The binder covered a patch of the DUF2147 domain-containing protein from Ekhidna sp. in which short stretches of strand were bordered by loops. The surface mixed exposed hydrophobic side chains with backbone groups available for hydrogen bonding, and carried charged residues along one side. All structures and binding outcomes described here were computed, not measured.

Target sequence: MRIKLNSILLFFQIGLTINVIAQKGPDSIVGNWVSSDGVRTVRVYKEKDKYKADIIKSNNPEETGKLILWNLVYDLESREWNDGKIQLPGMSHEVDCFIEMNKKDTMKITGYHGWRIFGSSEVYIKEL

Starting binder, a 64-residue minibinder: SRRLRSEFREFLKAYFQTKDPSKKKKIAALIDRVAEIEDASDDGDDDEEAIEELVASAARVLNQ

A model of the two together, with the target as the first chain:
Amino acid sequence: MRIKLNSILLFFQIGLTINVIAQKGPDSIVGNWVSSDGVRTVRVYKEKDKYKADIIKSNNPEETGKLILWNLVYDLESREWNDGKIQLPGMSHEVDCFIEMNKKDTMKITGYHGWRIFGSSEVYIKEL
Amino acid sequence: SRRLRSEFREFLKAYFQTKDPSKKKKIAALIDRVAEIEDASDDGDDDEEAIEELVASAARVLNQ
């Protein structure tokens, strides 16, 4: 059973390496982010291989706890979190979204319907 | 349609620029109407009456 023991150790090492890489790259979006106008704080978190965000602070307390972003996956080629959905407070429907991180401390969320060029964006600043 | 996509972009931009929760809620309703009108369109043949009502509502909401 020598081959099985070596395979277990290799499998364990590969798993550890993958976790470290994921935490440094796409997981850089994870954390708390404040809208540039200061009225909302959202928490970005990962569930399995997809990213989500809920409102944790707002100038409208009724918004607290609402899930506003989901289904986002990181695409290495475009360097975006894309294929997401956004439903802002007050909307009855979700629309498409993607996220870009332009600096360590800023992310830009773009919502769009149909073509991306007809989208509009909001900038978020990392909360310390 | 291009007109509806332009309106969507303008309404979403206005949503992000507005701090007042009450006005954000009204703008969100405009965004919903754009999506509803476009989803109900039959192969790009938009309901022109619905679009005119939307534009009138938008003028009232955005000029507050």

The binder met the target through its first two helices and the loop between them. Each variant was built on the template, the best design up to that point, and compared with it.

## Variant 1

This variant had phenylalanine in place of Leu12, leucine in place of both Tyr15 and Phe16, and alanine in place of Asp32. Leu12 had rested on the target's Gly111 and Ser120, and Phe16 on its Leu88 and Ser120 to Glu122. Tyr15 had hydrogen-bonded to the target's Arg40 and Pro89 backbone, and Asp32 to its Ser92 and His93.

Predicted binding, given these substitutions, dropped sharply, and no reliable complex emerged. Leucine and alanine side chains cannot hydrogen-bond, which may have mattered alongside the altered packing.

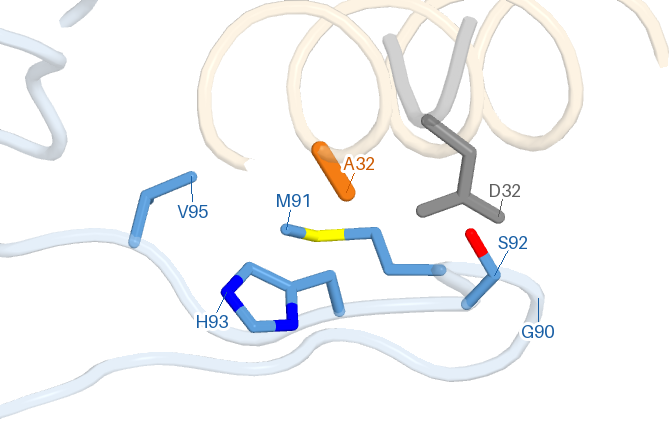
Alanine in place of Asp32 near the target's Met91, Ser92 and His93, with the old side chain gray, the new one orange and target residues blue. Only one of the repeated predictions is pictured each time, with dashes for its possible hydrogen bonds; the discussion ignores those that don't recur across predictions.

## Variant 2

Arginine went in place of Lys19, which had touched the target's Asp37, Val39 and Asn59, and glutamate in place of Asp32, the partner of its Met91 to His93 loop.

Binding was evaluated for the pair, which hurt it badly in the prediction. The binder could not be placed with confidence. Both substitutions preserved charge, so length or shape probably mattered at one site or both.

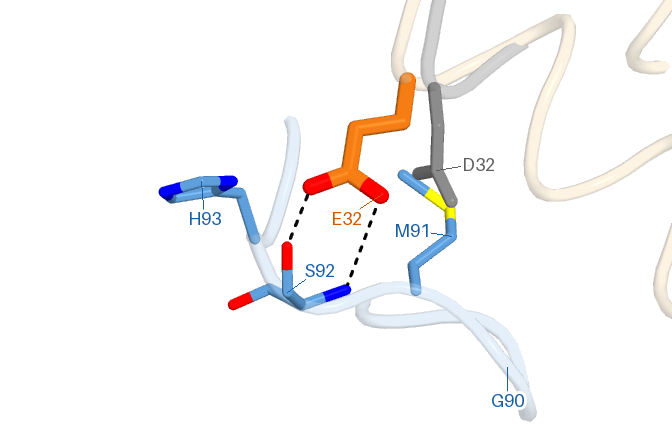
Glutamate in place of Asp32, beside the target's Met91, Ser92 and His93.

## Variant 3

The first helix received tyrosine in place of Arg5, leucine in place of Phe8, lysine in place of Arg9 and valine in place of Phe16. Both arginines had lain against the target's Phe118, Phe8 against its Val95, Tyr112 and His113, and Phe16 against its Leu88 and Ser120 to Glu122.

For predicted binding, this set was strongly detrimental and left the pose uncertain. Replacing both aromatic rings with smaller groups plausibly left the interface underfilled.

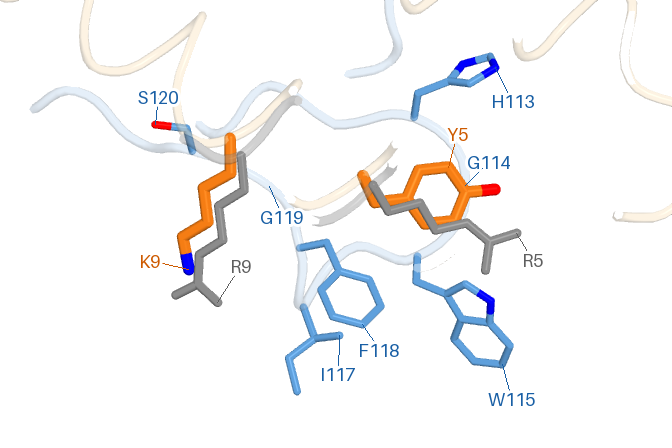
Lysine in place of Arg9 and tyrosine in place of Arg5, around the target's Phe118.

## Variant 4

Here lysine stood in place of Arg9, a neighbor of the target's Phe118, and arginine in place of Lys24, which had sat near the like charge of its Arg40.

Predicted binding rose with this exchange, and the variant became the template. Lys9 kept the Phe118 contact and hydrogen-bonded to the target's Ile117 backbone. Its own backbone bonded to the target's Ser120, while Lys13 lost that bond. Arg24 remained near Arg40 but added a hydrogen bond to the target's Asn59 and a salt bridge to its Glu63. Arginine's broad guanidinium group can serve several partners at once, though either substitution could have supplied the gain.

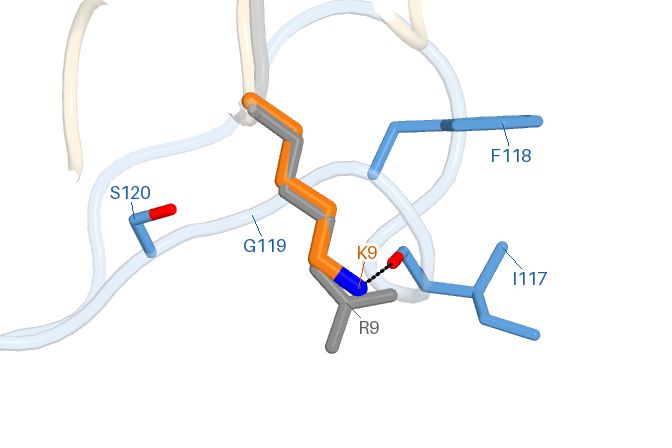
Lysine in place of Arg9, alongside the target's Ile117 to Ser120.

## Variant 5

Glutamate was put in place of both Tyr15 and Lys19. The tyrosine had engaged the target's Arg40, Leu88 and Pro89, and the lysine its Val39 and Asn59.

When binding was modelled, the two acids hurt it severely, and no dependable pose was found. Glutamate might seem a good partner for Arg40, but it could neither cover Leu88 as a ring does nor donate a hydrogen bond to the Pro89 backbone.

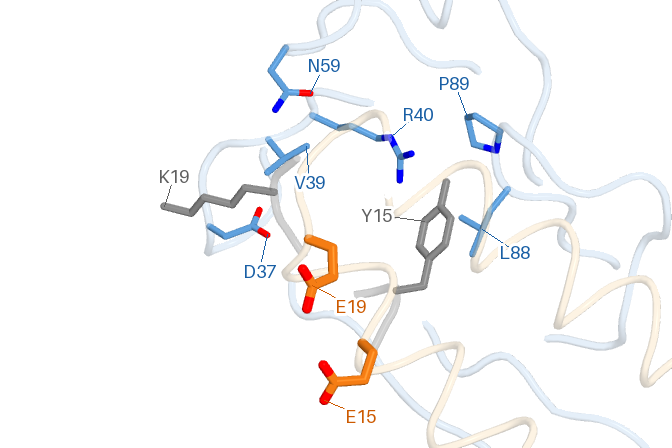
Glutamate in place of Tyr15 and Lys19, laid onto the template's pose near the target's Val39, Arg40, Leu88 and Pro89.

## Variant 6

Glutamate again appeared in place of Tyr15, now with asparagine in place of Lys19, serine in place of Asp32 and glutamine in place of Ala35. The first two positions had faced the target's Arg40 and Val39 region. Asp32 had bonded to its Ser92 and His93, and Ala35 had grazed His93.

The combination was highly detrimental to computed binding and gave no trustworthy complex. Disturbing hydrogen bonds on both helices may explain this, but the individual effects could not be separated.

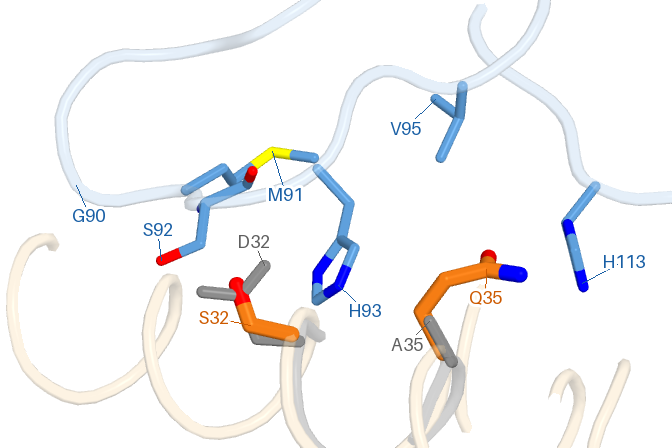
Serine in place of Asp32 and glutamine in place of Ala35, laid onto the template's pose by the target's Ser92, His93 and His113.

## Variant 7

This variant carried glycine in place of Lys13, which had only brushed the target's Ser120, and alanine in place of Thr18, which had no lasting target contact.

Predicted binding improved, and both substitutions passed into the template. Gly13 made a backbone hydrogen bond to Ser120, whereas Ala18 still had no steady partner. Glycine usually destabilizes a helix, but here the absence of a side chain may have eased a close approach to the target's strand.

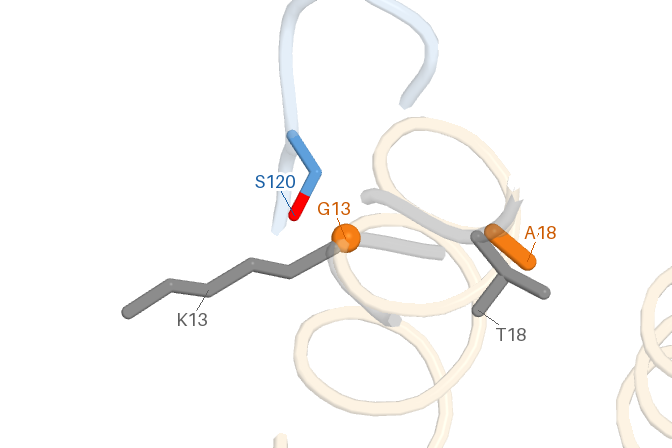
Glycine in place of Lys13 and alanine in place of Thr18, shown with the target's Ser120.

## Variant 8

Glutamate was introduced in place of Ser6, at the fringe of the target's Phe118, and tyrosine in place of Ala28, which had fitted against its Gly90 and Met91.

Evaluation of the pair predicted much poorer binding, with no well-defined pose. An alanine lying against a target glycine suggests a narrow gap, probably too narrow for a tyrosine ring. The charge added near Phe118 may also have contributed.

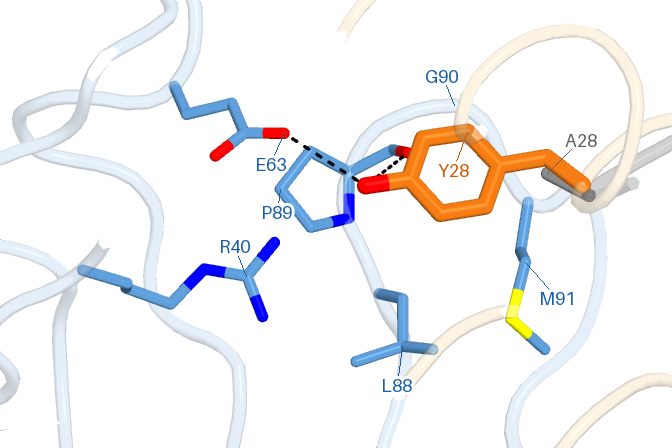
Tyrosine in place of Ala28, near the target's Pro89, Gly90 and Met91.

## Variant 9

Glutamine went in place of Phe8 and lysine in place of Tyr15. Phe8 had covered the target's Val95, Tyr112 and His113, while Tyr15 had lain on its Leu88 and bonded to its Pro89 backbone.

For modelled binding, the substitutions were very detrimental, and the binder's placement was unresolved. Flexible polar chains were probably poor replacements for flat rings on these largely nonpolar surfaces.

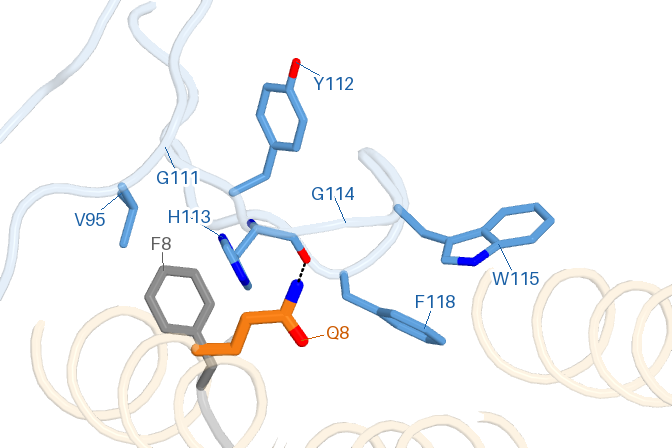
Glutamine in place of Phe8, by the target's Val95, Tyr112 and His113.

## Variant 10

Tyrosine was used in place of both Phe8, which had nestled by the target's Val95, Tyr112 and His113, and Arg24, the partner of its Asn59 and Glu63.

Expected binding fell steeply, and no convincing complex formed. Tyrosine could not keep the salt bridge at position 24. The added hydroxyl at position 8 may also have been unwelcome, but it was not tested alone.

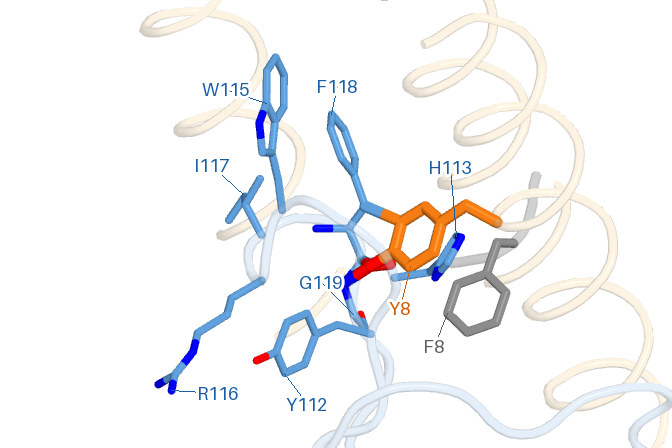
Tyrosine in place of Phe8, near the target's Tyr112, His113 and Phe118.

## Variant 11

The substitutions were asparagine in place of Arg5, threonine in place of both Leu12 and Ala28, and tyrosine in place of Glu38. In that order, the old residues had touched the target's Phe118, its Gly111 and Ser120, its Gly90 and Met91, and its His113.

Binding was computed for the set, which hurt it greatly and yielded no reliable pose. Threonine is polar, branches near the backbone and favors helices less than leucine or alanine, so it may have suited neither packing site.

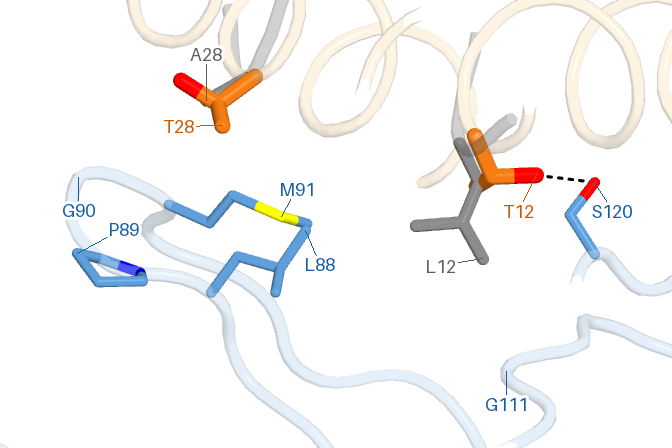
Threonine in place of Ala28 and Leu12, facing the target's Gly90, Met91, Gly111 and Ser120.

## Variant 12

Glycine stood in place of Lys9, which had contacted the target's Phe118 and Ser120, and alanine in place of Tyr15, which had contacted its Leu88 and Pro89.

For predicted binding, the two truncations were heavily detrimental. Gly9 only skimmed the target's Phe118 to Ser120, and Ala15 scarcely reached its Arg40 and Leu88. The binder's Phe16 gained contact with the target's Ile86, but this apparently did not offset the lost packing and hydrogen bonds.

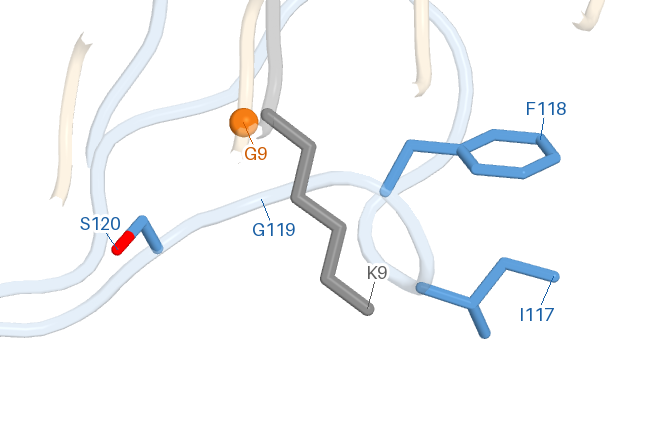
Glycine in place of Lys9, next to the target's Phe118, Gly119 and Ser120.

## Variant 13

The second helix received glutamate in place of Arg24, which had bonded to the target's Asn59 and Glu63, and serine in place of Asp32, which had bonded to its Ser92.

Given this pair, predicted binding dropped far below the template's, and the pose was indeterminate. The charge reversal probably turned attraction to Glu63 into repulsion, and serine may have been too short to hold the Ser92 loop.

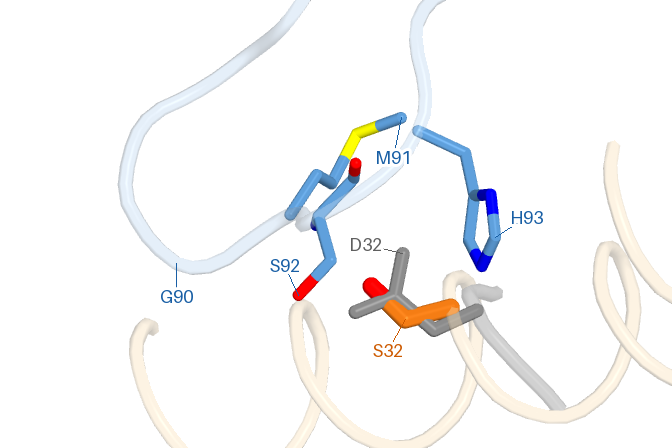
Serine in place of Asp32, laid onto the template's pose beside the target's Met91, Ser92 and His93.

## Variant 14

This variant had glutamate in place of Arg5, arginine in place of Phe8, alanine in place of Gly13 and lysine in place of Arg24. The old residues had respectively engaged the target's Phe118, its Val95, Tyr112 and His113, its Ser120, and its Asn59 and Glu63.

In the binding prediction, these substitutions did considerable harm. Glu5 still touched Phe118, but Arg8 retained only His113, Ala13 lost the Ser120 hydrogen bond, and Lys24 kept only its unfavorable proximity to the target's Arg40. The binder's Tyr15 regained a bond to Arg40, yet its Arg2 and Leu12 lost their packing, suggesting that the first helix had shifted.

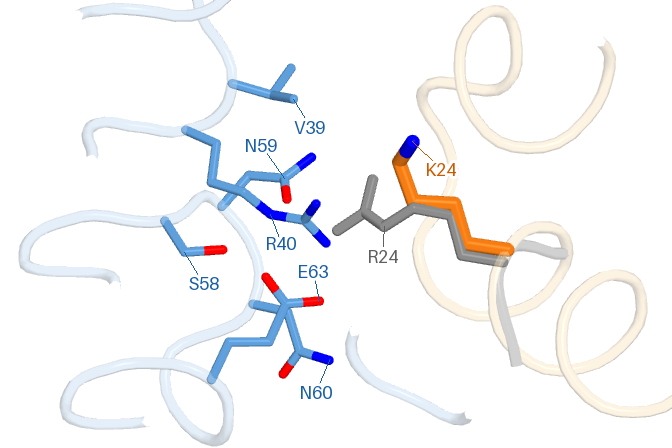
Lysine in place of Arg24, among the target's Arg40, Asn59 and Glu63.

## Variant 15

Leucine went in place of both Arg2 and Ser6, serine in place of Arg5, and valine in place of Ala35. The arginines had leaned on the target's Phe118, Ser6 had hardly reached it, and Ala35 had touched its His93.

For predicted binding, the set was beneficial, and it became the template. Leu2, Ser5 and Leu6 all lay against Phe118, and Val35 spanned the target's His93 and His113. The binder's Lys9 gained a hydrogen bond to the target's Gly119 backbone, and its Glu36 gained one to His93. Better nonpolar coverage of these rings was a likely cause, although no substitution was isolated.

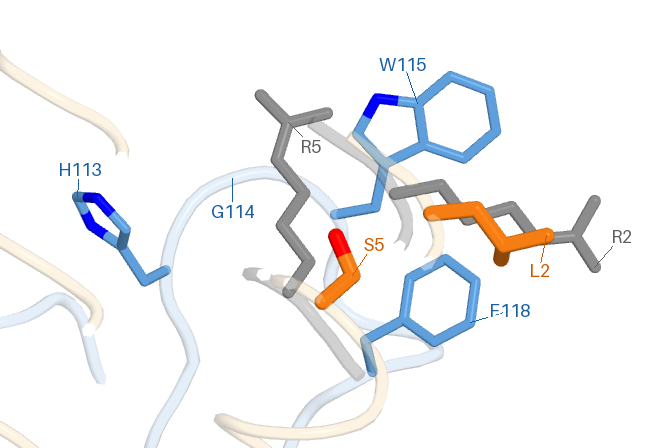
Serine in place of Arg5 and leucine in place of Arg2, near the target's Phe118.

## Variant 16

Aspartate was placed in place of Lys25, and alanine in place of Ser41. Neither old residue had held a steady contact with the target.

Predicted binding stayed about level, so the template was kept. Asp25 lightly touched the target's Pro89 and Gly90, Ala41 found no steady partner, and the binder's Tyr15 renewed its bond to the target's Arg40. Both positions were probably too peripheral to matter much.

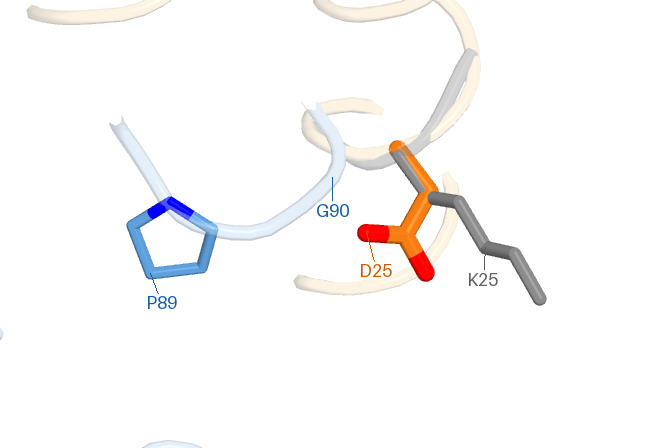
Aspartate in place of Lys25, near the target's Pro89 and Gly90.

## The resulting design

The best design was variant 15, which also carried the substitutions of variants 4 and 7. It had a confidently modelled interface and was predicted to bind far better than the starting binder.

Final sequence: SLRLSLEFKEFLGAYFQAKDPSKRKKIAALIDRVVEIEDASDDGDDDEEAIEELVASAARVLNQ

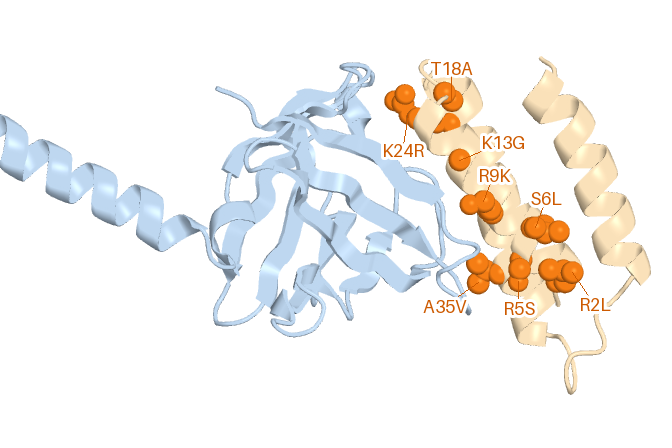
The final complex, with the target pale blue, the binder pale orange and side chains that differ from the start as orange spheres.

Because substitutions always came in groups, preferences at single positions remained inferences. On the binder's first helix, the predictions favored Phe8 against the target's Val95, Tyr112 and His113, Leu12 over its Gly111, and Tyr15 and Phe16 around its Leu88. They favored leucines at positions 2 and 6 and lysine at 9 around the target's Phe118, with glycine at 13 beside its Ser120.

On the second helix, they favored arginine at 24 for the target's Asn59 and Glu63, a small alanine at 28 against its Gly90 and Met91, aspartate at 32 for its Ser92 loop, and valine at 35 between its His93 and His113. The predictions argued against replacing the aromatic residues with small or polar ones, adding bulk at 28, or giving up Arg24 or Asp32, even for residues of the same charge.